Redesigning an antibody Fv against a Pseudomonas DUF2511 protein

The starting design is an antibody Fv that sits on its target, a DUF2511 domain-containing protein from Pseudomonas, mainly through its VH loops. All structures and outcomes here are predictions, with no experimental measurements behind them.

Target sequence, possibly a single domain: MIQGLKFTVITVCVLAAFNCAAGTKTQTVSRVDFAEAWPFTVDSVDLTCEGPSPKALARTDDGTVYALNGSARSAAKSRGWADGRDITKPSPTMPSVKMDYSNIVQIAQELCQGS

Starting design: VH: QVQLVQSGAEVKKPGSSVKVSCKASGGFRSIPNVGWVRQAPGQGLEWVGSVFILLGTTNYARKFQGRVTITADKSSNIAYMELTSLRFEDTAVYYCARLLVIYSSSDSSPDDYVLDVWGQGTTVTVSS VL: QSALTQPPSASGSPGQSVTISCTGTYNDIGKDTRVSWYQQHAGKVPKLMIFENSKRASGVPDRFSGSKSGNTASLTVSGLQAEDEADYYCSSGSSKDLHYVFGGGTKLTVL

In silico complex, binder last:
């Protein structure tokens, strides 16, 4: 059971361009919500989503934005996003690959549907 | 450890439906997706379809499109596969398995799927 | 439906090596797909052996190896042992197009 799902509206303003965006939907997910199924090496991330080709993103406390799905990874170099696999634990059953985080991608992708 | 426990054997008449259950011991937290595979007597493995548990998103093999419905009940930790308009050739063992996404090490490659934990199987026999 | 083609049978004596092939069309096995191999002993459930073309699942002995070249994947079992007698299935799939398919299976007999 996923508990504690929260929606936080974050408004980011860029003074130089006067392109203050209306609130972008975010959702915080954490180790508490997923227990041993938590895939990341950090304790929580703020999920966001961009565009109609949904780009699933996770932001850590230091402000780094990580690309979570293929659509986001393909744009990561031009957008300055890091790779979400860099903060993902090894799979406990197949240590040569990263732990599955497709549940978290789905949560992030839902944020695009409400924008 | 993750275990998938399936419902018992079923004997069905042609034209009827069957609904096989697949319960996740310890719940769905470690089971992001469930895949379904069948094996007719003396035959090989055949992909049926899958469900992504959280949102209920499904993928069905073309052969089963229109006859199969795969669902998950997060509150009971049970996934289901229902096959309708049963035929004699639907006689098979039906397996559920944990479907994991494998994130490729290559930036440009698509991710992959594997079935790493299997239920014990449910024998469905279609006979008149 | 596209099928992956495997030889229906293969055999070898203890200590020998056997290679099982898995051939598909470009859409089933190609640059954008990954191949897995499953072992199934008689009356038992399948077990994941190899994934991502060549990576061994946890607990799989290193005498099992996989490779892919062009539209053909291969499973090689070296140092054959009696317990390697089983059916072996290749599969291919991709999250990009949600395509998943099995080969017809190969019965491996240890002589």
């Amino acid at each position: 059971m996923i508990q504690g799902l929260k929606f936080t509206v974050i408004t980011v303003c860029v003074l130089a361009a006067f392109n203050c965006a209306a609130g972008t939907k975010t959702q915080t997910v954490s180790r508490v919500d997923f227990a041993e199924a938590w895939p990341f090496t950090v304790d929580s991330v703020d999920l966001t989503c961009e565009g109609p080709s949904p780009k699933a993103l996770a932001r850590t406390d230091d402000g780094t934005v990580y690309a979570l799905n293929g659509s986001a990874r393909s744009a990561a170099k031009s957008r300055g996003w890091a790779d979400g696999r860099d903060i993902t634990k090894p799979s406990p059953t197949m240590p040569s690959v990263k732990m599955d985080y497709s549940n978290i991608v789905q949560i992030a992708q839902e944020l695009c549907q409400g924008s | 450890q993750v275990q998938l426990v399936q419902s018992g054997a079923e004997v069905k008449k042609p034209g009827s439906s069957v609904k096989v259950s697949c319960k996740a011991s310890g719940g769905f937290r470690s089971i992001p997706n469930v895949g379904w595979v069948r094996q007719a007597p003396g035959q090989g493995l055949e992909w049926v379809g899958s469900v992504f548990i959280l949102l209920g998103t499904t993928n069905y093999a073309r052969k089963f499109q229109g006859r199969v419905t795969i669902t998950a009940d997060k509150s009971s930790n049970i996934a289901y596969m229902e096959l309708t308009s049963l035929r004699f050739e639907d006689t098979a063992v039906y397996y559920c398995a944990r479907l994991l996404v494998i994130y490729s090490s290559s930036d440009s490659s698509p991710d992959d799927y594997v079935l790493d934990v299997w239920g014990q199987g449910t024998t469905v026999t279609v006979s008149s | 439906q596209s099928a992956l083609t495997q030889p229906p049978s293969a055999s070898g004596s203890p200590g020998q090596s056997v290679t099982i092939s898995c051939t598909g069309t470009y859409n089933d096995i190609g640059k954008d797909t990954r191949v897995s191999w499953y072992q199934q002993h008689a009356g038992k459930v399948p077990k994941l052996m190899i994934f991502e073309n060549s990576k061994r699942a946890s607990g799989v002995p290193d005498r099992f190896s996989g490779s892919k070249s062009g539209n053909t994947a291969s499973l090689t079992v070296s140092g054959l042992q009696a317990e390697d007698e089983a059916d072996y299935y290749c599969s291919s799939g991709s999250s990009k197009d949600l395509h998943y398919v099995f080969g017809g299976g190969t019965k491996l007999t240890v002589l």

Numbering is sequential along each chain. Binder residues are marked VH or VL, and unmarked residues belong to the target.

The long CDR-H3 follows a target loop from Thr93 to Tyr101 and forms salt bridges with Arg73 and Arg85. CDR-H1 meets Asp100 and Ser102, while CDR-H2 lies along the helix bearing Asn103, Gln106, Ile107 and Glu110. VL contributes framework residue Phe51. Each candidate is built on, and compared with, the best design so far, called the baseline.

Problem: VH Val101 hydrogen-bonds through its backbone to Asp100, and VL Phe51 rests against Met94 and Val97. What follows from VH V101Y with VL F51W?

Solution: Predicted affinity is lower, so the baseline stays. No reliable binding arrangement emerges. The larger rings may crowd the target loop, but neither can be singled out.

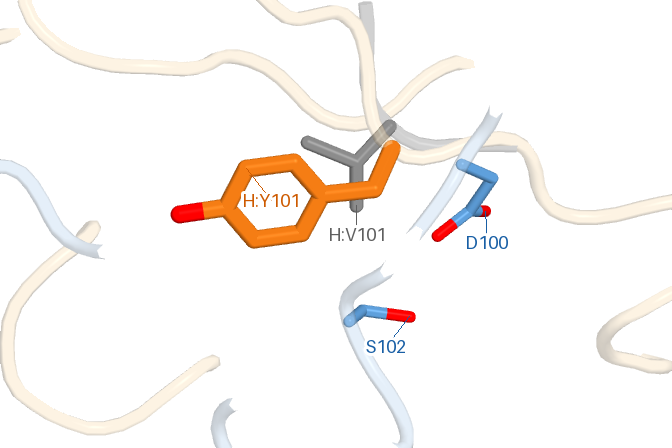
VH V101Y near target Asp100 and Ser102, with the old side chain gray, the new one orange and target residues blue. Throughout, dashed lines are the polar contacts of just the one model drawn; a bond that most other predictions lack is treated as absent in the text.

Problem: VH Leu100 lies against Asp100, and VL Phe51 against Met94 and Val97. How do VH L100R and VL F51Y fare?

Solution: The pair is expected to reduce affinity and is dropped. Arginine could in principle pair with Asp100, but the complex is too uncertain to tell. Added polarity may suit the nearby hydrophobic residues poorly.

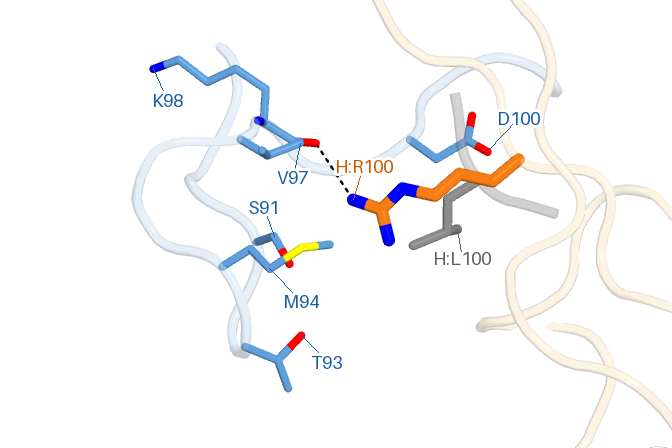
VH L100R with target Met94, Val97, Lys98 and Asp100.

Problem: VH Ser105 in CDR-H3 only grazes Arg85. What does VH S105Y do?

Solution: It is predicted to be tolerated, without displacing the baseline. The tyrosine settles against Arg85, a contact that apparently adds little.

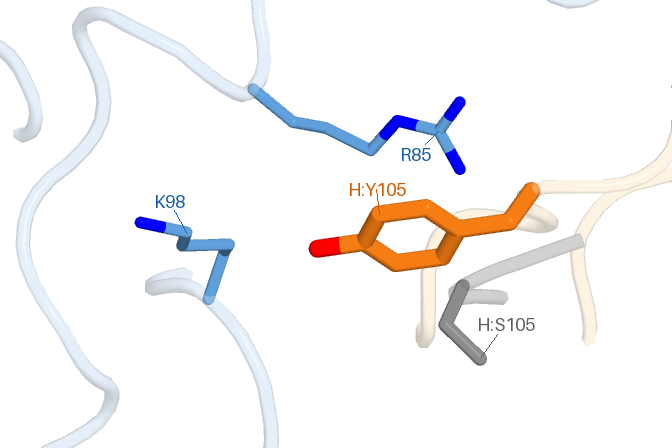
VH S105Y with target Arg85 and Lys98.

Problem: VH Tyr103 contacts Arg85, Asp100 and Tyr101 and hydrogen-bonds to the backbone of Tyr101 and Ser102. VH Asp111 forms a salt bridge with Arg73. What happens with VH Y103H and D111Y?

Solution: The modelled interaction gets much weaker, and both are discarded. The Fv cannot be placed reliably. Shrinking a well-connected ring and removing the charge opposite Arg73 are both plausible causes.

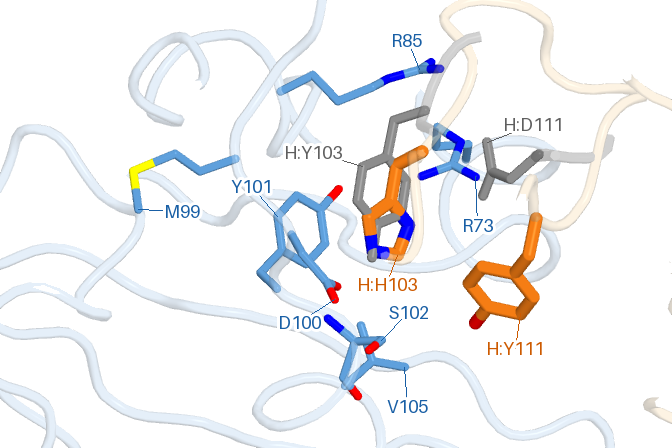
VH Y103H and D111Y with target Arg73, Arg85, Asp100 and Tyr101.

Problem: VH Arg29 in CDR-H1 brushes Phe34, Ala35 and Ala37. Does VH R29N matter?

Solution: Predicted affinity is about the same, so arginine stays. The asparagine meets Glu36, and VH Asp107 no longer sits near the like-charged Asp83, but neither shift yields a clear benefit.

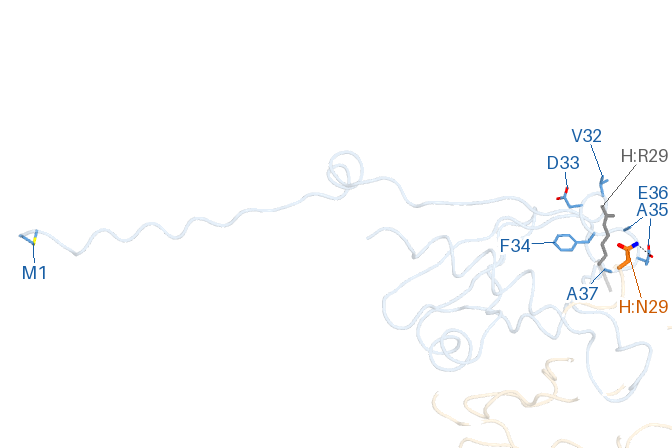
VH R29N with target Phe34, Ala35, Glu36 and Ala37.

Problem: VH Asn33 in CDR-H1 hydrogen-bonds to Ser102, and VH Asp111 pairs with Arg73. What is the effect of VH N33S with D111P?

Solution: The combination is predicted to be damaging and is set aside. Its contacts cannot be read reliably. Serine may fall short of Ser102, while proline removes a charge and could distort CDR-H3.

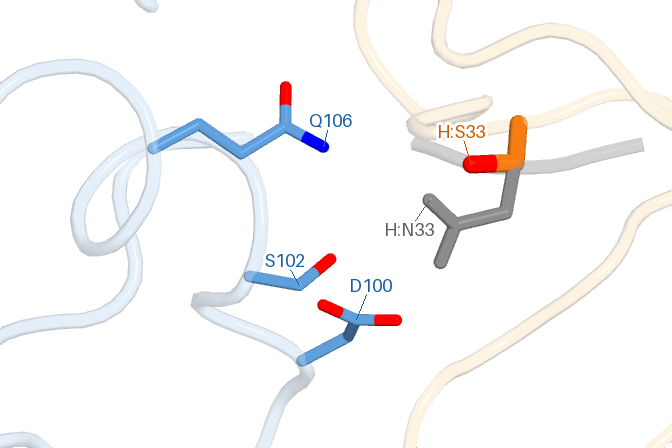
VH N33S with target Asp100, Ser102 and Gln106.

Problem: VH Phe52 in CDR-H2 leans on Gln106. How does VH F52L compare?

Solution: The modelled interaction is essentially unchanged, and the baseline stands. Leucine still reaches Gln106, suggesting that this contact does not require a ring.

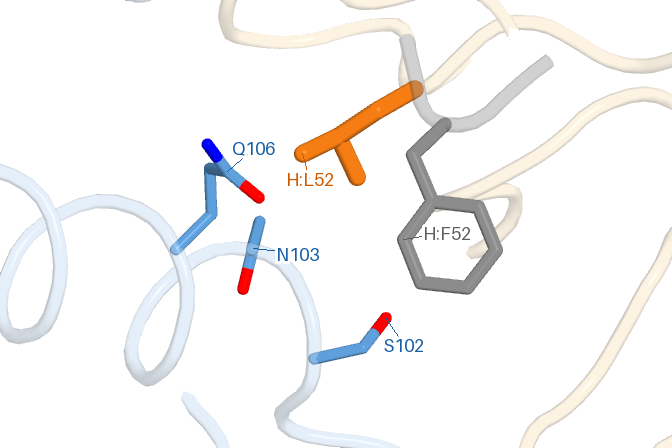
VH F52L with target Ser102, Asn103 and Gln106.

Problem: VH Ser30 in CDR-H1 has no lasting target contact, while VH Ile102 touches Met94 and Val97. What comes of VH S30F with I102W?

Solution: The modelled interaction gets weaker, so neither is kept. No dependable complex is available to explain why. Tryptophan may be too bulky here, or phenylalanine may disturb CDR-H1.

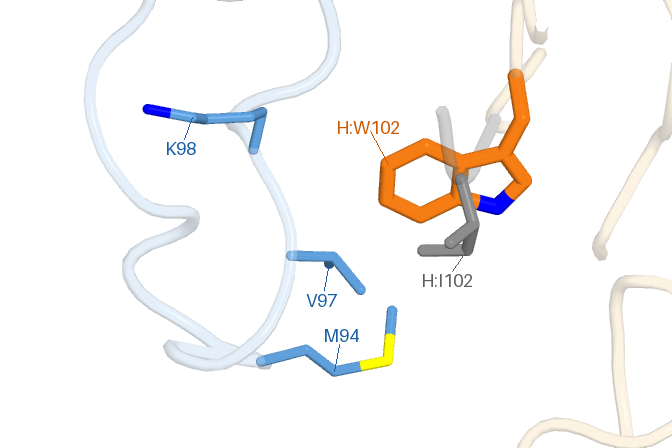
VH I102W with target Met94, Val97 and Lys98.

Problem: VH Leu100 touches Asp100, and the backbone of VH Ser104 hydrogen-bonds to Arg85. What do VH L100I and S104E change?

Solution: Predicted affinity hardly moves, and the baseline remains. Isoleucine reaches Met94 as well as Asp100, but glutamate only skims Arg85. VH Tyr103 gains a backbone hydrogen bond to Arg85 and contacts with Ser102 and Val105, and VH Asp107 is no longer close to Asp83. Gains and losses may cancel.

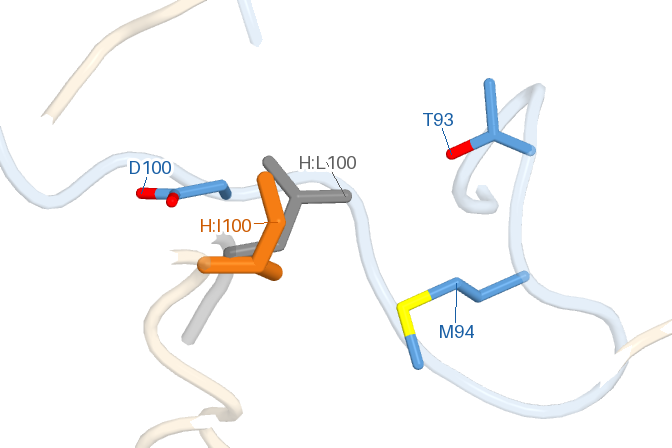
VH L100I with target Thr93, Met94 and Asp100.

Problem: VH Ser106 in CDR-H3 makes marginal contact with Arg85. What does the negative charge of VH S106D do?

Solution: The replacement is predicted to be neutral and is not adopted. Aspartate stays at the fringe of Arg85, probably too loosely placed for a salt bridge, and VH Ile102 loses contact with Met94.

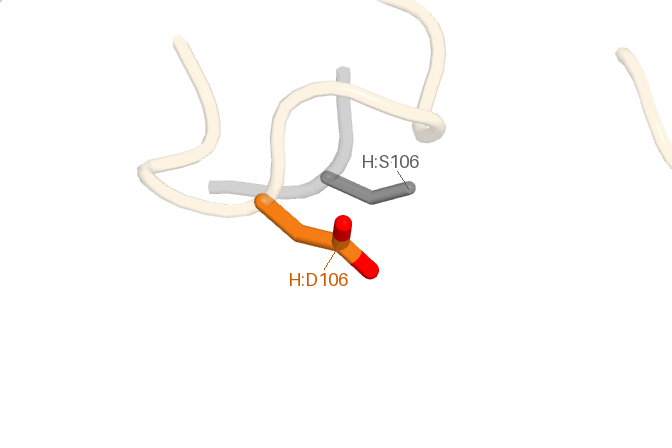
VH S106D, with no target residue near enough to draw.

Problem: VL Ser95 in CDR-L3 makes no consistent target contact. How does VL S95F fare?

Solution: Expected affinity is similar, so serine stays. Phenylalanine also fails to engage the target, which likely explains the result, although VH Arg98 gains a hydrogen bond to Thr93.

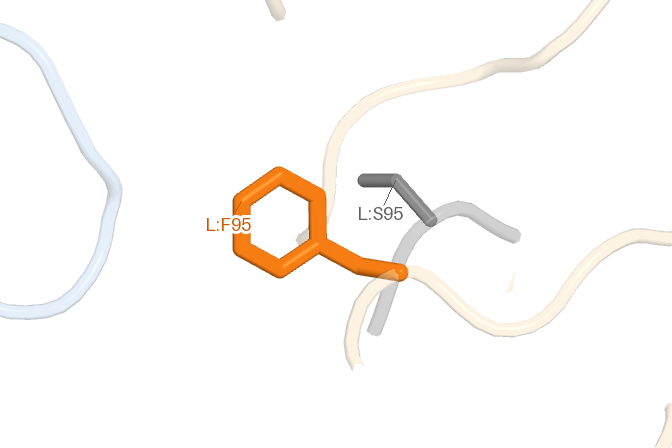
VL S95F, with no target residue within drawing range.

Problem: VH Leu100 contacts Asp100. VH Tyr103 lies against Arg85, Asp100 and Tyr101 and hydrogen-bonds to the target backbone. What results from VH L100F with Y103F?

Solution: Predicted affinity is much higher, and this candidate becomes the baseline. VH Phe100 spreads across Ser91, Met94, Val97, Met99 and Asp100. VH Phe103 gives up the hydrogen bonds to Tyr101 and Ser102 but keeps its packing, extends it to Ser102 and Val105, and bonds through its backbone to Arg85. Elsewhere, VH Arg29 settles on Phe34 and VH Pro32 on Asn103, while VH Ile102 leaves Met94. Better hydrophobic packing probably outweighs the lost bonds, though the credit cannot be divided between the replacements.

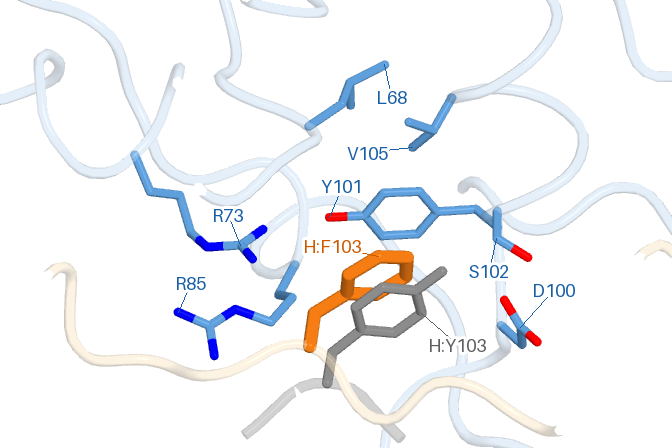
VH Y103F with target Arg85, Asp100, Tyr101, Ser102 and Val105.

Problem: In this baseline, VH Asn33 hydrogen-bonds to Ser102 and Gln106, and VH Asp107 touches Ser74. What do VH N33K and D107R bring?

Solution: They are expected to reduce affinity sharply and are rejected. Lysine forms a salt bridge with Asp100 and keeps the Ser102 bond, and arginine bonds to the backbone of Arg73. However, the Gln106 bond disappears, as does the contact of VH Arg29 with Phe34. These losses, or positive charge near Arg73 and Arg85, may outweigh the new bonds.

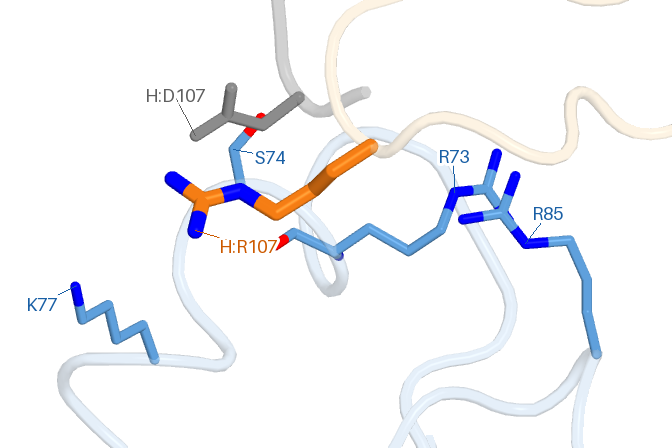
VH D107R with target Arg73, Ser74, Lys77 and Arg85.

Problem: VH Ile31 in CDR-H1 has no persistent target contact. What does VH I31F do?

Solution: Predicted affinity falls, so isoleucine is retained. The ring merely brushes Asn103. Contacts do not explain the loss, though isoleucine may help shape the loop.

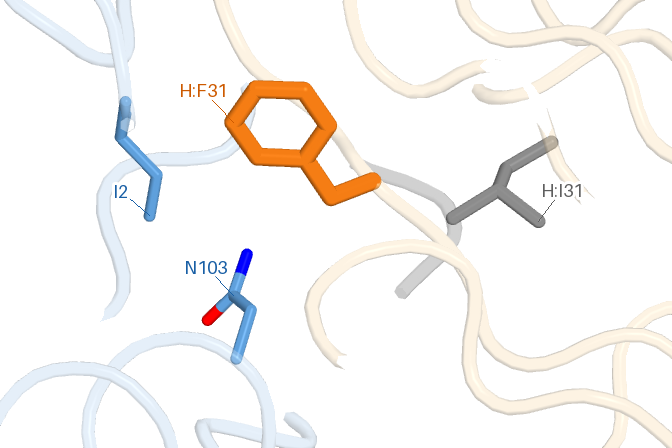
VH I31F with target Ile2 and Asn103, the old binder overlaid on the new pose.

Problem: VH Phe52 touches Gln106. VH Leu54, also in CDR-H2, contacts Asn103, Gln106 and Ile107, with a backbone hydrogen bond to Gln106. How do VH F52L and L54R perform?

Solution: The pair is predicted to be tolerated, leaving the baseline in place. Arginine keeps the Gln106 and Ile107 interactions and forms a salt bridge with Glu110. It loses Asn103, however, and VH Leu52 scarcely reaches Gln106, which may offset the gain.

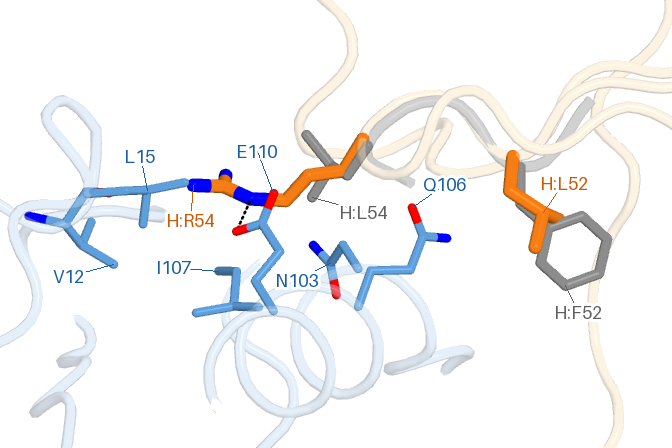
VH L54R and F52L with target Asn103, Gln106, Ile107 and Glu110.

Problem: VH Leu54 lies against Asn103, Gln106 and Ile107. What is the effect of its isomer, in VH L54I?

Solution: This replacement is expected to enhance affinity and joins the baseline. The partners and the backbone bond to Gln106 are unchanged, so contacts alone do not explain the gain. A beta-branched side chain may fit the helix more snugly or steady CDR-H2.

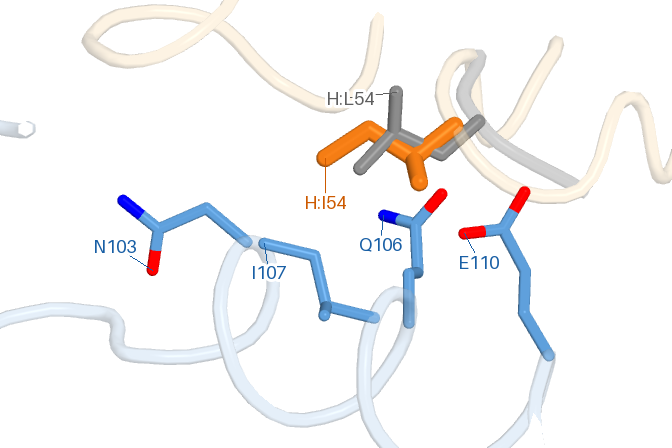
VH L54I with target Asn103, Gln106, Ile107 and Glu110.

Problem: Neither VH Ile31 nor VL Ser95 consistently touches the target. What happens when VH I31F and VL S95F are combined?

Solution: The modelled interaction gets weaker, and both are dropped. Neither ring engages the target, and VH Phe52 loses contact with Gln106. The earlier single replacements point to VH I31F as the likelier cause.

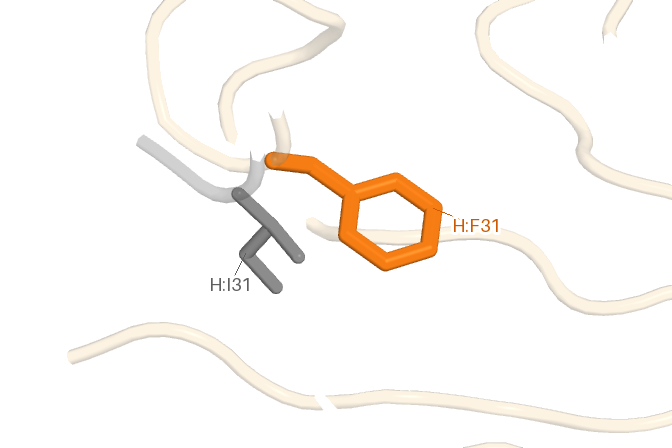
VH I31F, with no target residue close enough to show.

The best design overall carries VH L54I, L100F and Y103F. Its interface is modelled with confidence, and its predicted affinity is much higher than at the start.

Final design: VH: QVQLVQSGAEVKKPGSSVKVSCKASGGFRSIPNVGWVRQAPGQGLEWVGSVFIILGTTNYARKFQGRVTITADKSSNIAYMELTSLRFEDTAVYYCARLFVIFSSSDSSPDDYVLDVWGQGTTVTVSS VL: QSALTQPPSASGSPGQSVTISCTGTYNDIGKDTRVSWYQQHAGKVPKLMIFENSKRASGVPDRFSGSKSGNTASLTVSGLQAEDEADYYCSSGSSKDLHYVFGGGTKLTVL

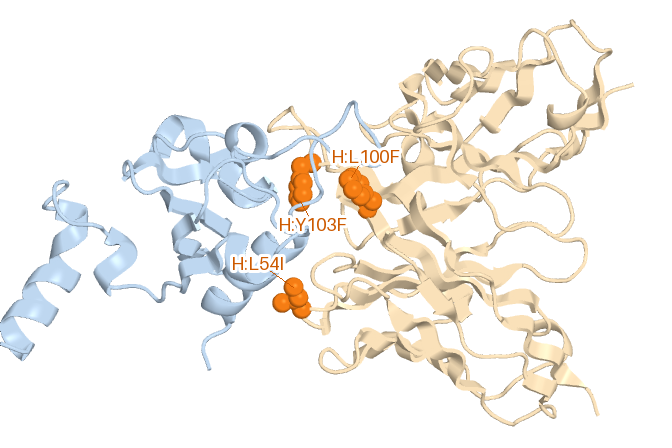
The final complex, with the target pale blue, the binder pale orange and the side chains from VH L54I, L100F and Y103F as orange spheres.

Against this target, the predictions favor hydrophobic packing supported by hydrogen bonds. In CDR-H3 they favor phenylalanines together at VH 100 and 103, the first over Met94, Val97 and Asp100 and the second among Arg85, Tyr101 and Val105. VH Ile102, VH Val114 and VL Phe51 complete the cover of Met94 and Val97. Along the helix they favor isoleucine at VH 54 and accept phenylalanine or leucine at VH 52, with the CDR-H2 backbone bonding to Gln106. They also support keeping VH Asn33 for Ser102 and Gln106, and VH Asp111 for Arg73, though these were replaced only in pairs.

The predictions disfavor phenylalanine at VH 31, added positive charge at VH 33 and 107 together, and the combinations that put tryptophan, tyrosine or arginine against the loop from Met94 to Asp100. A new contact, even a salt bridge, does not by itself promise higher predicted affinity.